The target is a metal-binding protein from Pseudomonadota, possibly a single domain of it.

Target sequence: MTSRRSLMLGAAAAAALFPALGARATGPAITVHKDPSCGCCDGWVEHLRRAGFQVAVAEGDVQAAKHSLGVPEDLASCHTATVGGYVVEGHVPAHAITRLLAERPTIAGLAVPGMPAGSPGMEGGRPETYAVIAFAPAGRSTFGRYREARPA

Starting nanobody, numbered sequentially along the chain: QVQLVESGGGSVQAGGSLRLSCAASGQTVSSLNFGWFRQAPGKEREGVAALFGANGRTYYADSVKGRFTVSLDNAKNTVYLQMNSLKPEDTALYYCAASKGFISFSPADYDKYYWGQGTQVTVSA

Backbone model:
Amino acid sequence: MTSRRSLMLGAAAAAALFPALGARATGPAITVHKDPSCGCCDGWVEHLRRAGFQVAVAEGDVQAAKHSLGVPEDLASCHTATVGGYVVEGHVPAHAITRLLAERPTIAGLAVPGMPAGSPGMEGGRPETYAVIAFAPAGRSTFGRYREARPA
Amino acid sequence: QVQLVESGGGSVQAGGSLRLSCAASGQTVSSLNFGWFRQAPGKEREGVAALFGANGRTYYADSVKGRFTVSLDNAKNTVYLQMNSLKPEDTALYYCAASKGFISFSPADYDKYYWGQGTQVTVSA
Repeated sequence: MTSRRSLMLGAAAAAALFPALGARATGPAITVHKDPSCGCCDGWVEHLRRAGFQVAVAEGDVQAAKHSLGVPEDLASCHTATVGGYVVEGHVPAHAITRLLAERPTIAGLAVPGMPAGSPGMEGGRPETYAVIAFAPAGRSTFGRYREARPA
Repeated sequence: QVQLVESGGGSVQAGGSLRLSCAASGQTVSSLNFGWFRQAPGKEREGVAALFGANGRTYYADSVKGRFTVSLDNAKNTVYLQMNSLKPEDTALYYCAASKGFISFSPADYDKYYWGQGTQVTVSA
């Protein structure tokens, strides 16, 4: 006489079978073209990651990338990025990029020419106020002014 | 080394359409940036549209936005300007320009570009 059965119950499992939500974006995707040895470029990339951007780094000929992406020579800096169909040149604060993506103006991109002291990736020393420049074939304008990573 | 040949100009009545072509040689269109410019009699040459070949981004002057469309055909190595809802004030000699760098509508930058010979567009009332 058998009196025991052994029913395997589907352990309702503690298997927390939450579907993998591979589509959960935590922030906008941005591609950064930089020289492998550029330290201030790395600081800028880290600034963007802390702000929630999903950063992919493309190492290679940065000057060729600037030319093909249409970066004006007099606005150039040490790295070039693309996000949401825009070019972002140099040490542009994450706050400005977030505003760009929210407003979606009809422009080519944003630039911070050079490497202003205190801009993201250029910390140390006395910070300066700097302009974020919007550029397009038709002209340029000041998108905003910043000190460190914040509007000034 | 880059040569540009425009075609497709002509006469049309207001409200009509034309498509201009800019055939490029010496370089692939995807490695260049392009502008369409125009010059009416007695006026300065002005930019009307730009196309950045590597990523296909386009820009338009306010006076043509919504009416003109710039596009590129890699297989034919050709850039197009589709002009719809044409007005008499669109009458001009139209030029294609190319650069390996940025396309600016500022005249200070025109000497940096390769230029075609131009094609005439005439829009009658």

All structures and binding effects described here come from computation and should not be taken as experimental results.

## Mutant 1: positions 100, 102 and 104

With tyrosine in place of Lys100 and methionine in place of both Phe102 and Ser104, all in the binder's CDR3, predicted binding is sharply reduced. Phe102 lies against target Gly70, Pro72 and Phe135 through Pro137. Met102 moves to Val87 and Ala108 and forms a backbone hydrogen bond with Leu69, while Met104 takes over the Phe135 to Pro137 stretch. Tyr100 only grazes the target, and binder Asn33 loses its hydrogen bond to the His67 backbone. The rearranged loop seems a poorer fit, and the starting design remains the current lead.

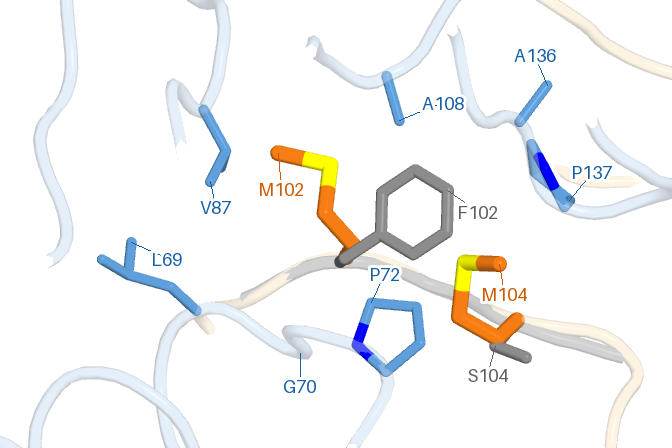
Methionine in place of Phe102 and Ser104 near target Leu69, Val87 and Pro137, with the old binder overlaid on the new pose, old side chains gray, new ones orange and target residues blue. These views use one predicted model apiece and draw its polar contacts as dashes; the text follows the consensus of the predictions, so the two can differ.

## Mutant 2: positions 50, 57 and 59

Glutamate in place of Ala50, serine in place of Arg57 and threonine in place of Tyr59 are together predicted to diminish binding greatly. No reliable pose emerges. In the current lead, these CDR2 residues meet target Ile107, Ala108 and Pro137. A charge beside the nonpolar proline could be costly, but the substitutions cannot be judged separately.

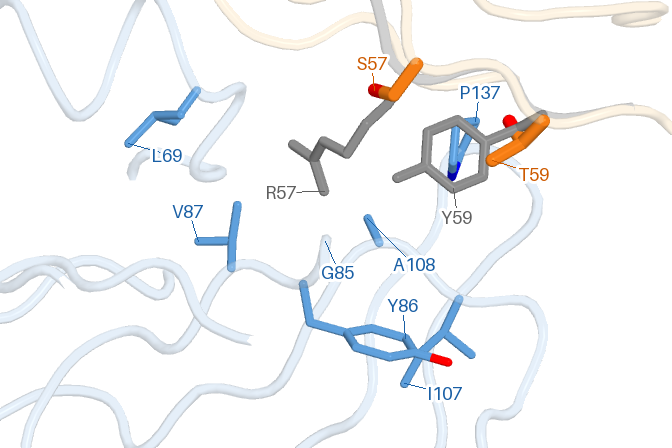
Serine in place of Arg57 and threonine in place of Tyr59, overlaid on the earlier pose near target Ile107, Ala108 and Pro137.

## Mutant 3: positions 59, 104 and 105

A mutant with leucine in place of both Tyr59 and Phe105, plus glycine in place of Ser104, ranks far worse. Its placement on the target is uncertain. Both lost rings rest on target Pro137 in the current lead, and Phe105 also covers Ala138, so thinner packing around the proline is one possible cause.

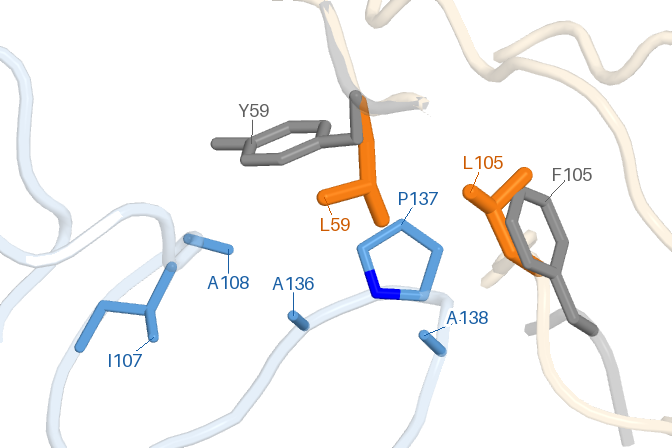
Leucine in place of Tyr59 and Phe105, overlaid on the earlier pose beside target Ala108, Pro137 and Ala138.

## Mutant 4: position 33

Arginine in place of Asn33, in CDR1, is predicted to be damaging. The asparagine hydrogen-bonds to the backbone of target His67, whereas the longer arginine bonds to that of Ser68 and leans on Ser68 and Gly70. Binder Phe52 shifts from Gly70 to Ala108, and Ala54 loses Ser68. The added length appears to disturb the neighbouring CDR2.

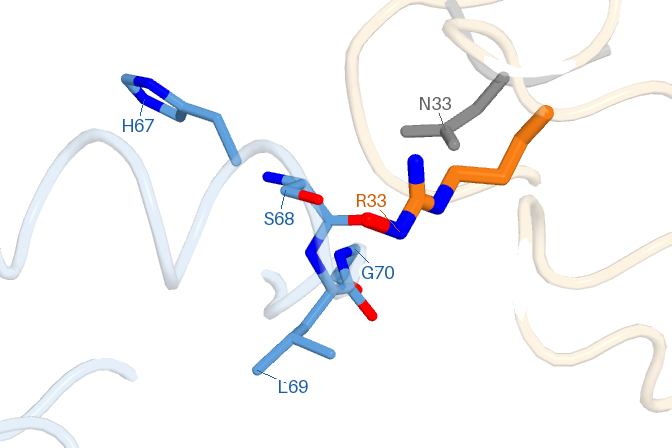
Arginine in place of Asn33, with target His67, Ser68 and Gly70.

## Mutant 5: position 102

Computed binding goes down with leucine in place of Phe102. The leucine only brushes target His67, Gly70 and Pro72, giving up the ring's contact with Phe135 through Pro137, and binder Asn33 loses its bond to His67. Hydrophobicity alone seems insufficient here: a broad, flat ring probably spans the two target loops better.

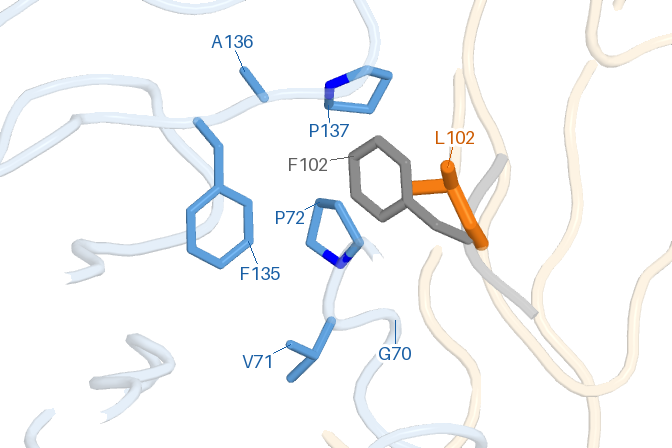
Leucine in place of Phe102, among target Gly70, Pro72, Phe135 and Pro137.

## Mutant 6: positions 52, 59 and 102

Combining asparagine in place of Phe52, aspartate in place of Tyr59 and valine in place of Phe102 ranks much worse. The model cannot settle on a pose. All the replaced rings touch target Pro137, and both phenylalanines also meet Gly70, so smaller or polar residues plausibly leave this surface poorly covered.

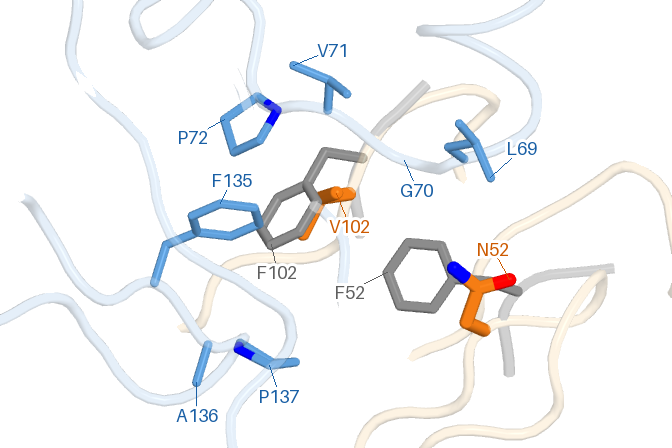
Valine in place of Phe102 and asparagine in place of Phe52, near target Gly70, Pro72 and Pro137.

## Mutant 7: position 59

Proline in place of Tyr59 is predicted to diminish binding. It keeps the tyrosine's contact with target Pro137 but not those with Ile107 and Ala108, while binder Ala54 gains Leu69. The lost packing need not be the cause, since proline also removes a backbone hydrogen-bond donor and may strain this strand.

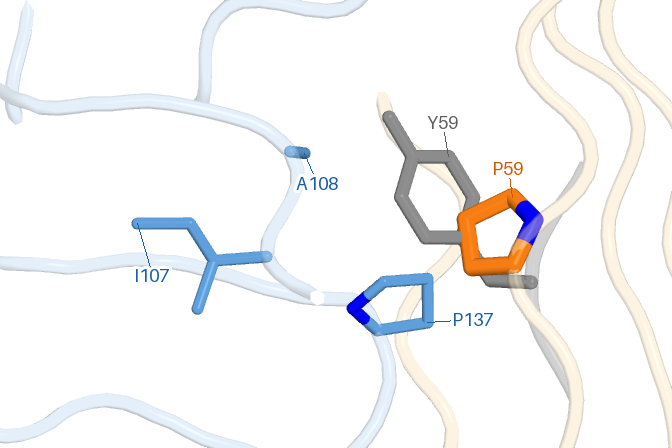
Proline in place of Tyr59, beside target Ile107, Ala108 and Pro137.

## Mutant 8: positions 50, 59 and 102

With glycine in place of Ala50, phenylalanine in place of Tyr59 and threonine in place of Phe102, computed binding goes down steeply. There is no dependable pose to inspect. Each original residue touches target Pro137, and the loss of Phe102 is a reasonable suspect given mutant 5, though the others may contribute.

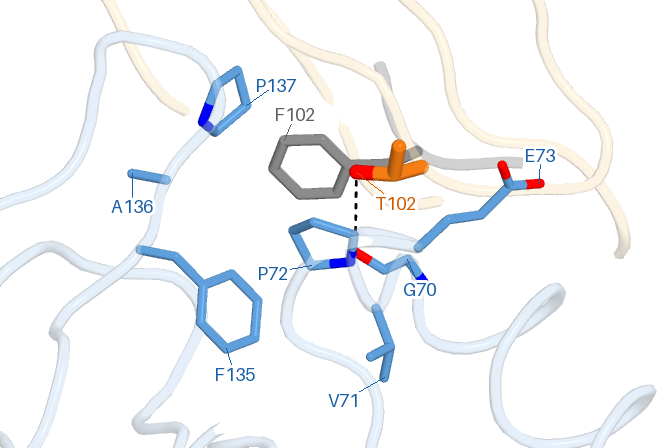
Threonine in place of Phe102, with target Gly70, Pro72, Phe135 and Pro137.

## Mutant 9: positions 59, 101 and 102

Tryptophan in place of Tyr59, serine in place of Gly101 and valine in place of Phe102 are jointly predicted to be highly damaging. The binder finds no well-defined position. Gly101 scarcely reaches target His67 in the current lead, but may give the loop useful flexibility. Losing the ring at 102 or crowding position 59 could equally be responsible.

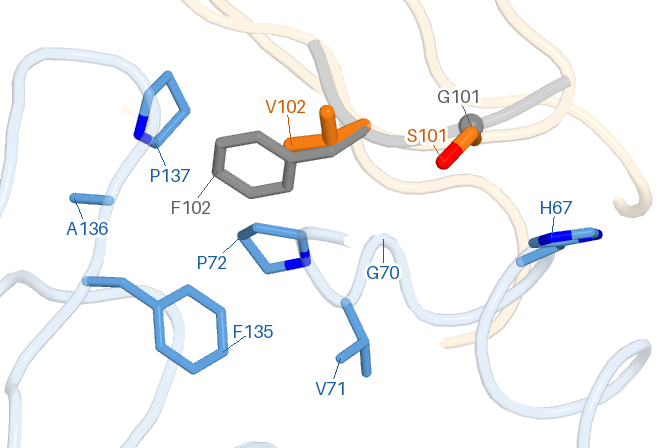
Valine in place of Phe102 and serine in place of Gly101, near target His67, Pro72 and Pro137.

## Mutant 10: position 50

Predicted binding is greatly reduced by tryptophan in place of Ala50. The alanine's methyl group sits directly against target Pro137, and the mutant yields no trustworthy pose. Most likely there is no room for an indole ring.

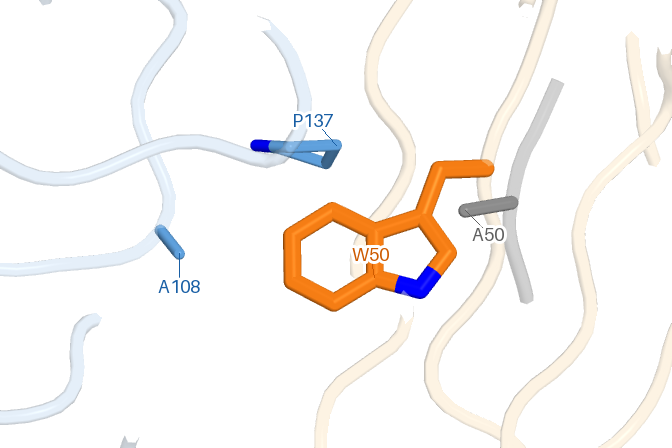
Tryptophan in place of Ala50, next to target Ala108 and Pro137.

## Mutant 11: position 57

Lysine in place of Arg57 is predicted to be tolerated, ranking about level with the current lead. The arginine's hydrogen bond to the backbone of target Ala108 disappears, and the lysine makes only glancing contact with Gly85. That particular bond therefore looks dispensable, at least when a long, positively charged side chain remains. The substitution is not carried forward.

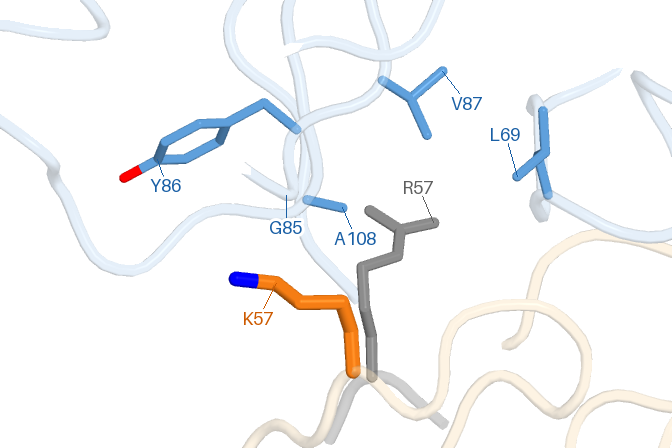
Lysine in place of Arg57, near target Gly85, Tyr86 and Ala108.

## Mutant 12: positions 59, 102 and 104

Arginine in place of both Tyr59 and Ser104, with isoleucine in place of Phe102, ranks far worse. No convincing complex is predicted. The mutant removes rings from target Pro137 and adds positive charges near this largely nonpolar patch, and either change could be unfavorable.

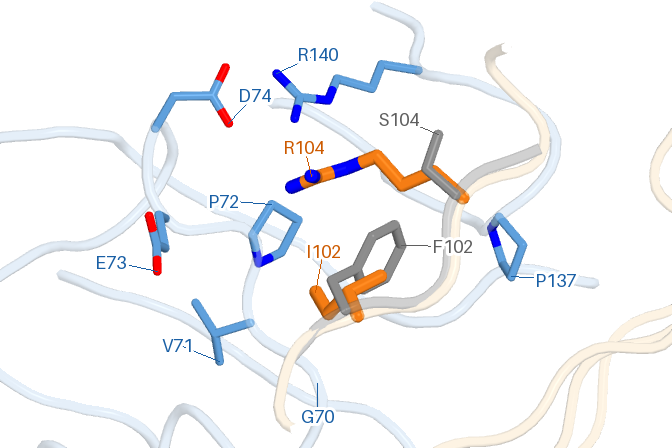
Isoleucine in place of Phe102 and arginine in place of Ser104, overlaid on the earlier pose near target Pro72, Pro137 and Arg140.

## Mutant 13: position 59

Valine in place of Tyr59 is predicted to boost binding, and this mutant becomes the current lead. Like proline, valine keeps target Pro137 and gives up Ile107 and Ala108. Elsewhere in the binder, Phe52 gains Ala108, Ala54 gains Leu69 and Asn55 hydrogen-bonds to the Gly85 backbone. A compact side chain that suits a strand may let CDR2 settle closer without proline's backbone penalty.

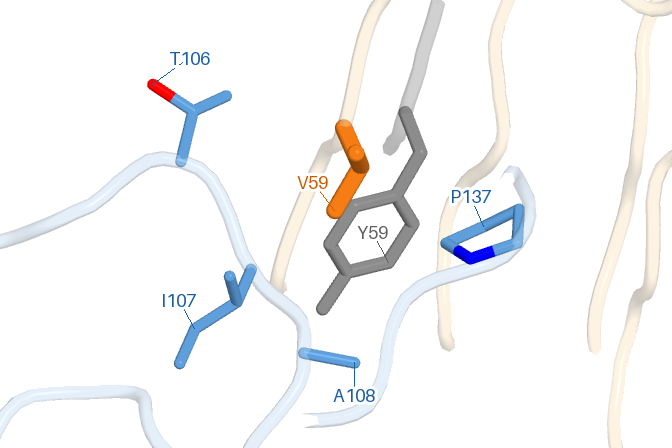
Valine in place of Tyr59, beside target Ile107, Ala108 and Pro137.

## Mutant 14: positions 31, 105 and 111

Predicted binding is improved by threonine in place of Ser31, tryptophan in place of Phe105 and serine in place of Asp111, and all three join the current lead. Trp105 keeps the phenylalanine's backbone hydrogen bond to target Pro137 and its packing on Pro137 and Ala138. Positions 31 and 111 have no lasting target contact before or after. The larger ring may cover more surface, but the unchanged contacts do not reveal which substitution helps.

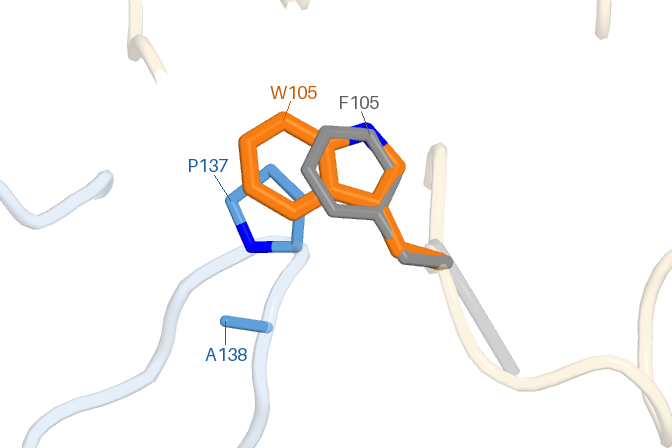
Tryptophan in place of Phe105, with target Pro137 and Ala138.

## Mutant 15: position 33

Tryptophan in place of Asn33 sends computed binding far down. The asparagine's hydrogen bond to the target His67 backbone is given up, and the pose becomes unreliable. Together with the arginine result, this suggests a tight site suited to a short polar side chain.

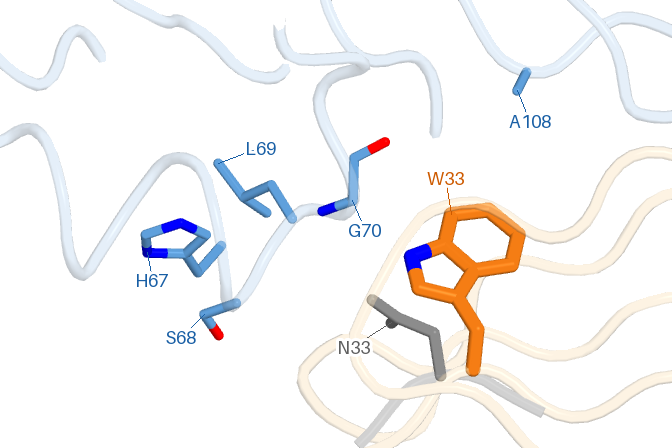
Tryptophan in place of Asn33, near target His67, Ser68 and Gly70.

## Mutant 16: position 57

With tyrosine in place of Arg57, the design ranks much worse. In the current lead, the arginine lies along target Tyr86 and hydrogen-bonds to the backbones of Pro105 and Ile107, despite the like charge of target Arg104 nearby. The tyrosine instead packs on Ile107 and Ala108 and bonds to their backbones. These contacts do not explain so large a drop, though the earlier tolerance of lysine hints that flexibility or positive charge matters.

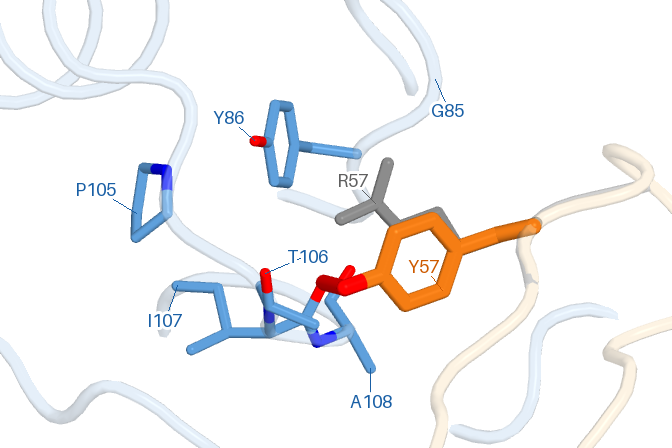
Tyrosine in place of Arg57, among target Tyr86, Pro105, Ile107 and Ala108.

## Mutant 17: position 54

Glycine in place of Ala54 is predicted to be advantageous and is carried forward. The alanine's packing on target Ser68 and Leu69 gives way to a backbone-to-backbone hydrogen bond with Ser68, and binder Phe52 picks up Leu69. Removing the methyl group probably lets the CDR2 turn approach the end of the target helix more closely.

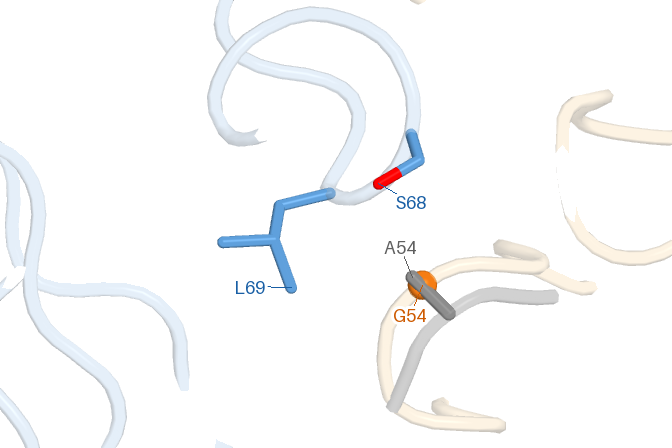
Glycine in place of Ala54, beside target Ser68 and Leu69.

## The resulting design

Mutant 17 is the best design overall, ranking far better than the start with a confidently predicted interface. It carries Thr31, Gly54, Val59, Trp105 and Ser111.

Final sequence: QVQLVESGGGSVQAGGSLRLSCAASGQTVSTLNFGWFRQAPGKEREGVAALFGGNGRTVYADSVKGRFTVSLDNAKNTVYLQMNSLKPEDTALYYCAASKGFISWSPADYSKYYWGQGTQVTVSA

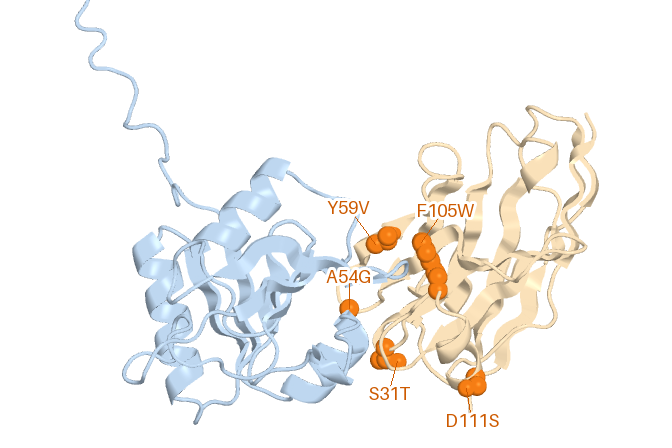
The whole final complex, with the target pale blue, the binder pale orange and side chains that differ from the start as orange spheres.

## What the target wants

The predictions favor a nonpolar enclosure around target Pro137, built from binder Ala50, Phe52, Val59, Phe102 and Trp105. Position 50 appears to need a small residue, and valine is preferred over tyrosine or proline at 59. Phenylalanine at 102 bridges target Gly70 and Pro72 to Phe135 through Pro137, and every mutant replacing it ranks worse. An aromatic residue at 105 covers Ala138 while its backbone bonds to Pro137, although tryptophan's own benefit is not isolated.

Along target His67 to Leu69, the models favor small residues that reach the backbone, namely binder Asn33 and Gly54, with Phe52 and Asn55 resting on Leu69. Near target Tyr86 and Ile107, binder position 57 suits arginine or, in the starting background, lysine. Framework Lys65 also hydrogen-bonds to target Thr106, but its contribution is untested.

The predictions argue against bulk at 33 and 50, tyrosine at 57, proline at 59, loss of the ring at 102, and stripping several rings from around Pro137 at once.